# Minibinder variants against bacterial CoA synthetase

Target, bacterial CoA synthetase (possibly a single domain): MNYREARQQVVHKNKGARDKRTTLTEAVAMIRDGDHIAVGGLLYTRTPMGIIWEIIRQKKKDLTFYKTLLSFEGDWLFVSGAMRKAVTSWFSGGVTWGVSKIMRSYAERDPSTFEEWSLLGLSLRFRAGAMGIPCIPTKSMLGSDLETSAGLKRFQCPYSGEELLLVPAVNPDVAIIHAHVADMYGNAQIFGPPCMDGEIAKAANKVILTTEQLVDNEHIRDNPNTTTIPFFCVDAVIELPFGCYPHECYGVYEPAYTHLGEYGQGLLKAEDKTAFVQGYLEKYFYKPADFEDYLSLFGVKSLLETTRKGRIWRL

Starting minibinder: GYERLYDFVREKGNEEAVERVKRMLEKFRHESEWFQALLLEMILIQYGLPVEDIRRAIEIFREEFNS

In silico complex, binder last:
């Protein structure tokens, strides 16, 4: 579907007020090979890890992922074969957190696996997509390497006379999002940094939502100004405590520092990095029977300690 | 500057970690404190610093950011 067609669907999108509760398995079955997937959160804050976990388990392939900053999940998505292409900010040359060794190797072997955008640039793409417009003008990024590499177009503003750069919209096939609370209709509230989750929910054709806590609609109505995602954007809702783990859910639990550190150091030391990640996928993604079994691998004490130290809100 | 932060990261980690922190803070110097702290935390996780040292580094960063 070309972006003009996707935009028309977004402008007229209304999913209705129905019971959208389902399982991870059923929700992720809606994702097709080759889909363009927008991911909520940023880096390791509120990564919808449960949805990504199921994407990998269902052996989805040829996916294009749009995330402002990829984190540890980038390795897992590439090595599992789920991700064909990453559209993300600042991957090479400076910030070598969780994606640097594996993702760098993929970009170096085949440059088409990676499309680099600035944080602002990709955020503007999502915003344009959410607004149902084909592009957003900006003064930022004029003369940047991004202007050249992405082939961005300039125009002179007829009102101010200023030269502006046009940033094109993106309308993903599916948005995957983790929220703090949601009702069964798909109204969702995100506390703390909202990132681009509201925008990607509006921009995408389908939205899969996991939540730390499922609440009655009355709870949502009591605090309507805090609703980040309205129900008419949402296709599926899954209650999934620790749904970001081993990443964080801001205000609820910390990331698994020790686990992620051991992963990073293990990957750094491994002579065969692909085999290292394949072993990690086998243990944590393929072998567990379900998401609760997956969580049990980290230990109850570890999970409780991340909650104790990370908790700001009582959900 | 961030000289206290760099000294701490050098002590608890290594020169490579210090270099990556320097590059990150230079590149994202105009971003919010929250965002830069998130990236700092991520880098230190990758270099395997203990939780206590990561938390301390974030405190030092915030002190120097606000000075």

All structures and binding outcomes described here were computed, not measured.

## Binder helices 2 and 3

The first step changed binder arginine 20 to aspartate. The arginine, in helix 2, lay against target Thr96 and hydrogen-bonded to its backbone, close to the like-charged Lys101. The substitution was predicted to be tolerated, but the starting sequence remained the working design. Asp20 only grazed target Val95 and Gly98, so relief of charge repulsion may have offset the lost contacts.

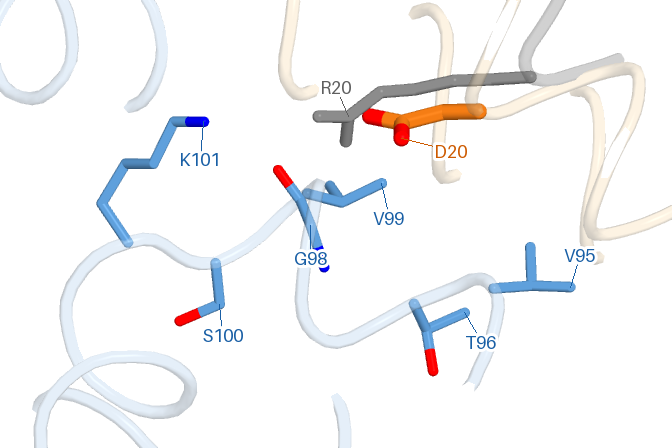
Arginine 20 to aspartate, with the old side chain gray, the new one orange and target residues, including Thr96 and Lys101, blue. These views use one predicted model apiece and draw its polar contacts as dashes; the description keeps to bonds found in a majority of the models.

Next came tryptophan 34 to glutamate, in helix 3, where the indole rested on target Thr45 and Pro193. The modelled interaction became far weaker, and the tryptophan stayed. No reliable pose emerged; a small, charged group probably could not replace the broad ring.

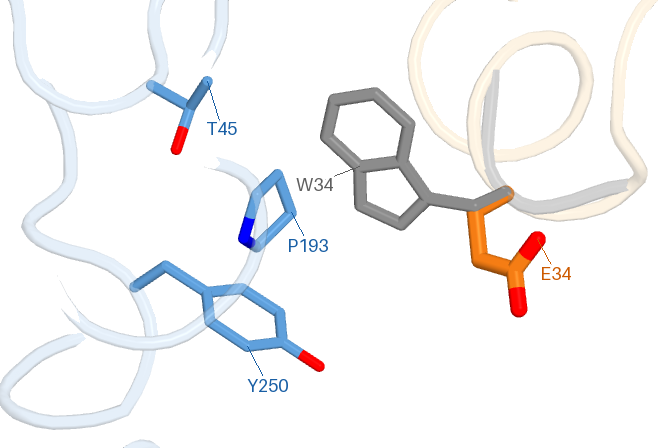
Tryptophan 34 to glutamate, overlaid on the earlier pose beside target Thr45 and Pro193.

Glutamine 46 to glycine removed a helix 3 side chain that touched target Gly98 and hydrogen-bonded to its backbone. Predicted binding hardly changed, and the substitution was not kept. Gly46 preserved a main-chain hydrogen bond to target Gln265, and the glutamine side chain appeared dispensable.

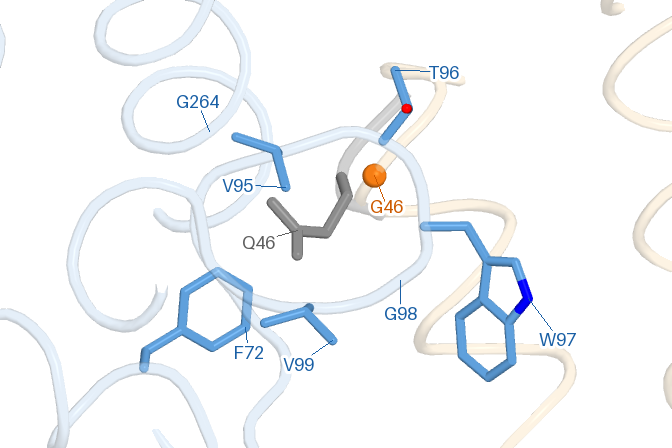
Glutamine 46 to glycine, with target Phe72, Gly98 and Val99.

Methionine 42 to leucine altered a helix 3 residue nestled among target Leu43, Tyr44, Phe72, Trp97 and Gly98. By the model, the variant was about as likely to bind, leaving the working design unchanged. Leu42 kept the first three contacts and added a backbone hydrogen bond to Tyr44, perhaps compensating for its shorter reach.

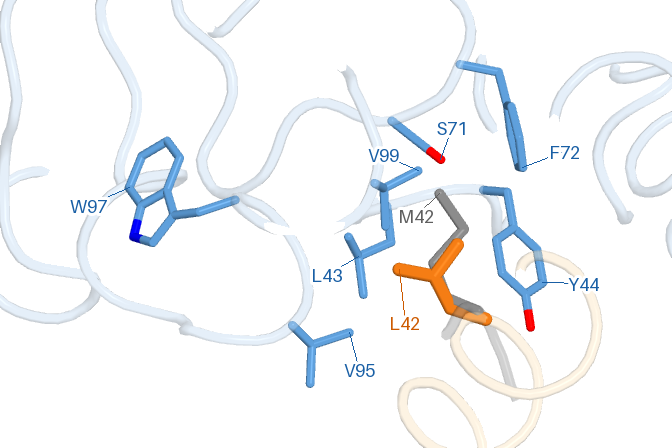
Methionine 42 to leucine, with target Leu43, Tyr44 and Phe72.

## The flanks and centre of the interface

One step combined lysine 27 to methionine, glycine 48 to glutamine and valine 51 to phenylalanine. Lys27 in helix 2 brushed target Trp90, Gly48 in a loop brushed target Gln265, and Val51 in helix 4 sat against target Tyr257. The set was predicted to be severely damaging and was dropped. The binder could not be placed with confidence. Crowding at Tyr257 or loss of a flexible glycine was plausible, but neither was tested alone.

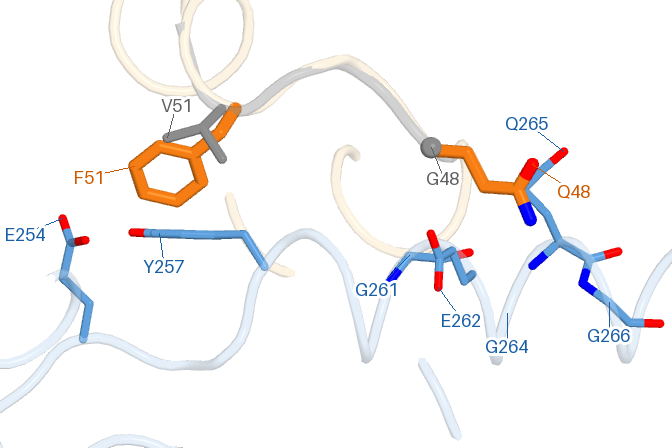
Valine 51 to phenylalanine and glycine 48 to glutamine, overlaid on the earlier pose near target Tyr257 and Gln265.

In helix 3, phenylalanine 35 to leucine replaced a ring lying on target Leu42, Leu69 and Leu119. The modelled interaction grew stronger, and this became the working design. Leu35 met those leucines only lightly, while binder Leu39 gained contact with target Leu43. The smaller side chain may have let the helix settle better.

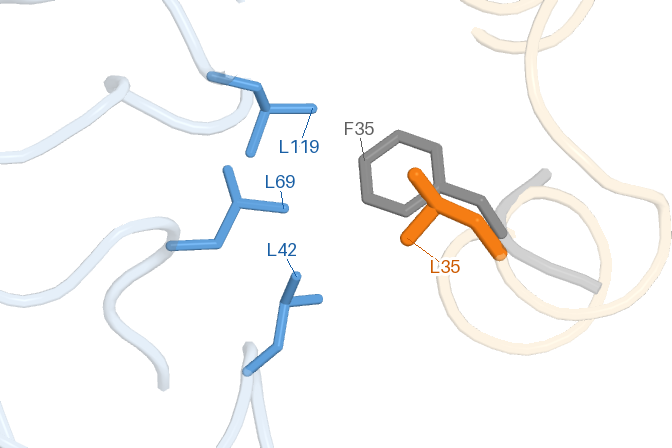
Phenylalanine 35 to leucine, with target Leu42, Leu69 and Leu119.

Arginine 23 to proline, methionine 42 to asparagine and isoleucine 58 to valine followed together. Arg23 in helix 2 skimmed target Thr96, Met42 now contacted target Leu43, Tyr44 and Phe91, and Ile58 in helix 4 had no lasting target contact. By the model, the variant was more likely to bind, and all three substitutions were carried forward. Asn42 stayed against Leu43 and Tyr44 and hydrogen-bonded to target Ser71, whereas Pro23 and Val58 made no persistent contact. The new bond may have helped, although its contribution was not isolated.

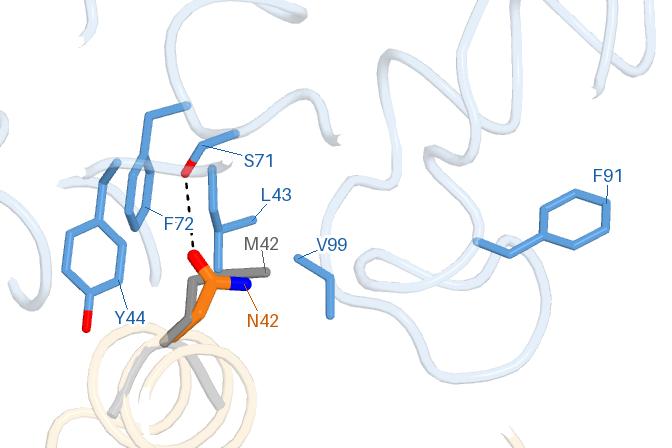
Methionine 42 to asparagine, with target Leu43, Tyr44 and Ser71.

Lysine 27 to tryptophan exchanged a side chain that just reached target Glu116. It was predicted to be damaging, so lysine was retained. Binder Trp27 and Phe28 both leaned on target Trp97, and binder Glu16 formed a salt bridge with target Lys101. These added contacts did not explain the decline; losing a positive charge near Glu116 might have contributed.

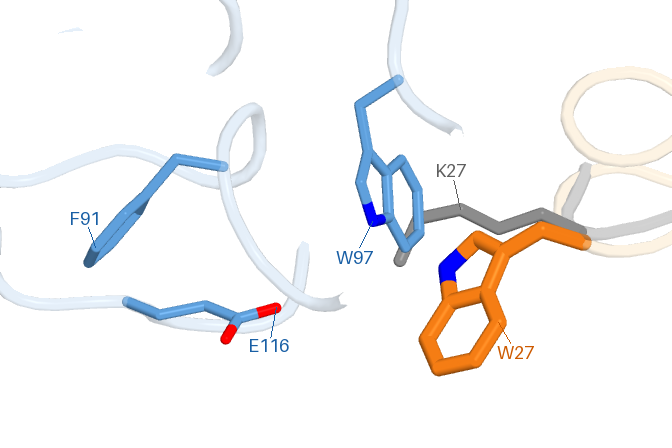
Lysine 27 to tryptophan, with target Phe91, Trp97 and Glu116.

## Around target Tyr257 and Tyr44

Isoleucine 54 to arginine changed a helix 4 residue resting on target Tyr257. The model made this variant far less likely to bind, and it was set aside. It gave no dependable pose, possibly because a long, charged side chain disrupted hydrophobic packing against the ring.

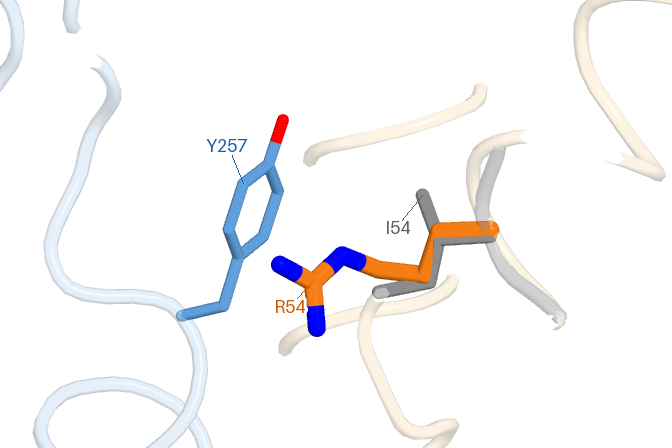
Isoleucine 54 to arginine, overlaid on the earlier pose beside target Tyr257.

Leucine 38 to phenylalanine enlarged a helix 3 side chain bearing on target Leu43 and Tyr44. The modelled interaction weakened, and leucine stayed. Phe38 additionally reached target Leu42, Thr45 and Glu248, but binder Trp34 lost its contact with Thr45, suggesting that the larger ring displaced a useful neighbour.

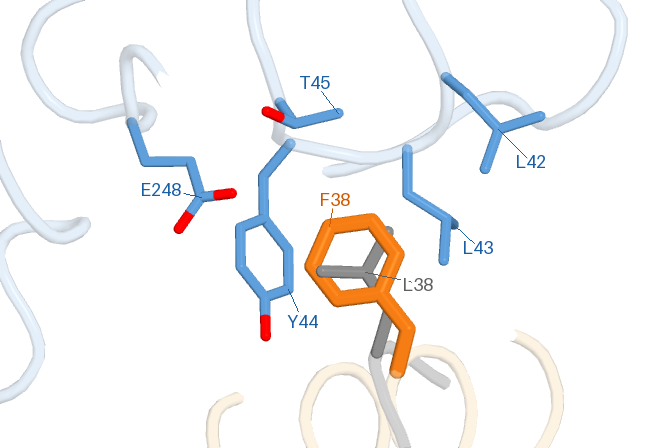
Leucine 38 to phenylalanine, with target Leu43, Tyr44, Thr45 and Glu248.

The next step joined glutamate 31 to arginine, leucine 38 to isoleucine and glutamine 46 to leucine. Glu31, in a loop, touched target Leu119, and Leu38 touched target Leu43 and Tyr44. Gln46 now lay on target Phe72 and Val99, with its backbone bonded to Gln265. Predicted to be strongly damaging, the combination was discarded. Most contacts survived, with Ile38 adding target Thr45 and Leu46 losing Val99, so they offered no clear explanation.

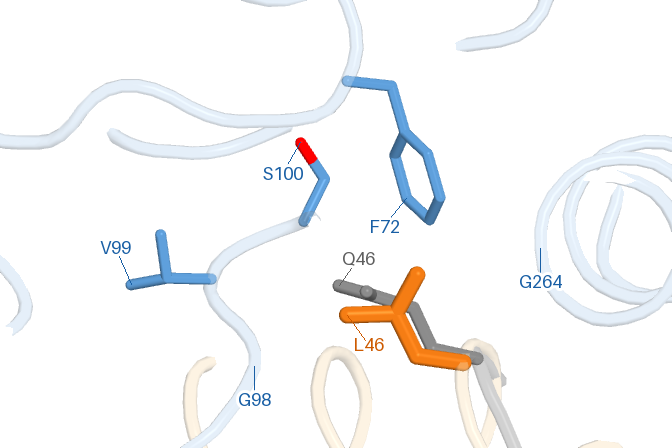
Glutamine 46 to leucine, with target Phe72 and Val99.

Arginine 20 to leucine was then combined with glutamate 52 to glutamine and isoleucine 54 to tyrosine. Arg20 lightly touched target Thr96 and Gly98, Glu52 in helix 4 had no regular target partner, and Ile54 contacted target Tyr257. The modelled interaction was much weaker, and none was kept. No trustworthy pose was found. Both variants with a larger residue at position 54 had now fared poorly, hinting at limited room, although the accompanying substitutions left the cause open.

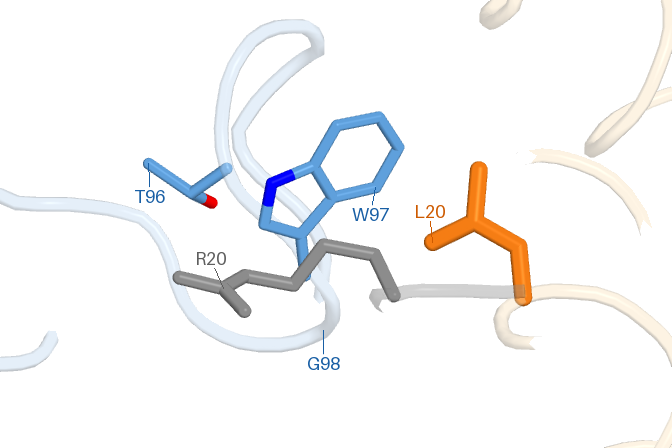
Arginine 20 to leucine, with target Thr96, Trp97 and Gly98.

## Around target Phe72 and the Gly98 loop

Phenylalanine 28 to alanine, glutamine 46 to valine and arginine 55 to methionine spanned three helices. Phe28 touched target Leu119, Gln46 engaged target Phe72, Val99 and Gln265, and Arg55 formed a salt bridge with target Glu254 while lying against Lys309. The variant was far less likely to bind, by the model, and was not adopted. Ala28, Val46 and Met55 met target Phe91, Phe72 and Tyr257, respectively. Losing the aromatic ring or the salt bridge could have contributed, as could valine's low helix propensity.

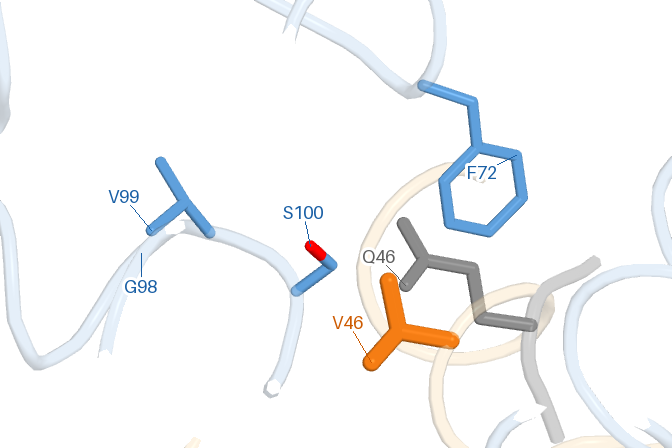
Glutamine 46 to valine, with target Phe72 and Val99.

Arginine 20 to aspartate was tried again, now with the arginine only skimming target Thr96 and Gly98. It was predicted to be advantageous and entered the working design. Asp20 settled against Gly98, and binder Phe28 gained target Leu69. Binder Lys27 formed a salt bridge with target Glu116 and a hydrogen bond to the backbone of target Ser89. Because the arginine had already lost its hydrogen bond, replacing it may have cost less than in the first step.

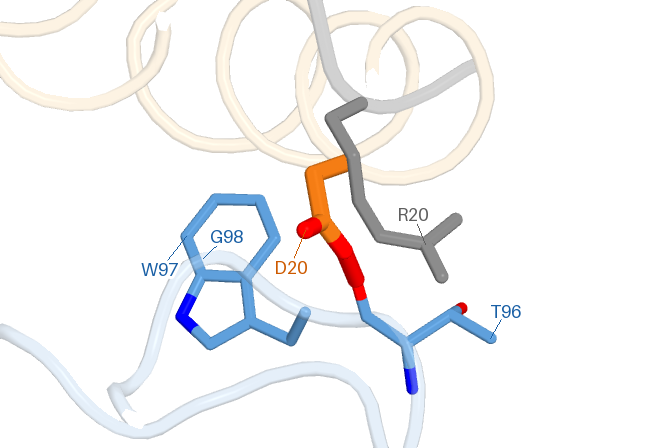
Arginine 20 to aspartate, with target Thr96, Trp97 and Gly98.

Glutamine 46 to glycine was also repeated, with the glutamine now resting only on target Phe72. The modelled interaction stayed about as strong, and glutamine remained. Gly46 made only faint contacts, while binder Ile45 regained target Tyr44, again suggesting that the glutamine side chain added little.

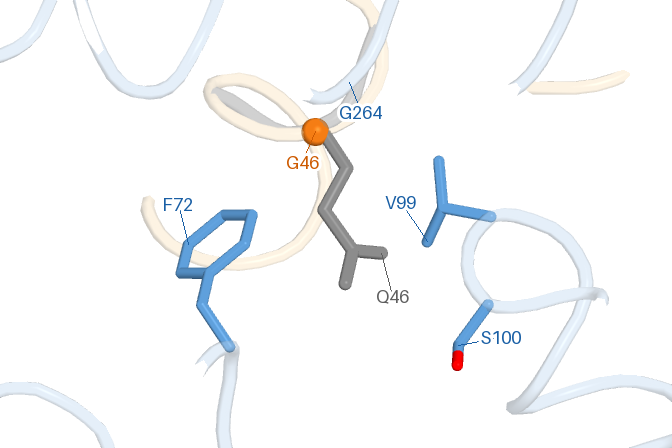
Glutamine 46 to glycine, with target Phe72, Val99 and Gly264.

## The whole interface

The best design carried arginine 20 to aspartate, arginine 23 to proline, phenylalanine 35 to leucine, methionine 42 to asparagine and isoleucine 58 to valine. Its modelled interaction was far stronger than that of the starting design, and its interface was predicted with confidence.

Best design: GYERLYDFVREKGNEEAVEDVKPMLEKFRHESEWLQALLLENILIQYGLPVEDIRRAVEIFREEFNS

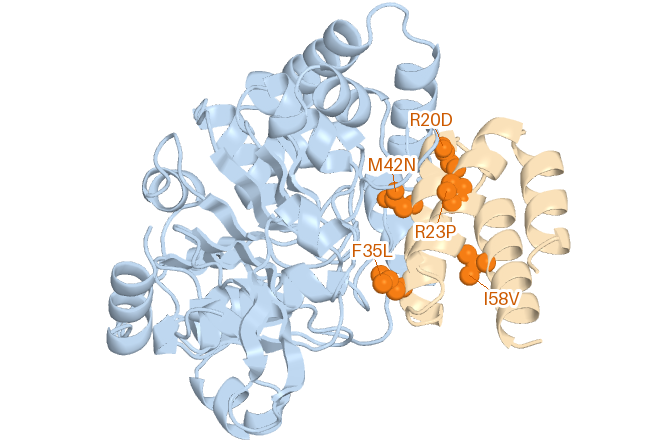
The final complex, with the target pale blue, the binder pale orange and side chains that differ from the start as orange spheres.

The predictions favored a largely hydrophobic helix 3 along the target loop from Leu42 to Thr45, with tryptophan at binder position 34 and leucines at 35, 38 and 39. Polar side chains complemented this packing: binder Glu41 hydrogen-bonded to target Tyr44 and Tyr257, and binder Asn42 to target Ser71. Binder Ile45, Val51 and Ile54 supplied compact aliphatic groups around Tyr257.

At the edges, the favored design paired binder Lys27 and Arg55 with target Glu116 and Glu254, set binder Phe28 against target Trp90 and Trp97, and placed a short aspartate at position 20. Several of these residues, including Glu41, Ile45 and Arg55, were never varied alone, so their roles were inferred from contacts.

The predictions argued against glutamate at binder position 34, arginine at 54, tryptophan at 27 and phenylalanine in place of leucine at 35 or 38, whereas position 46 tolerated losing its side chain. Overall, they favored well-fitting side chains and matched polar partners over extra bulk, even when that bulk touched more of the target.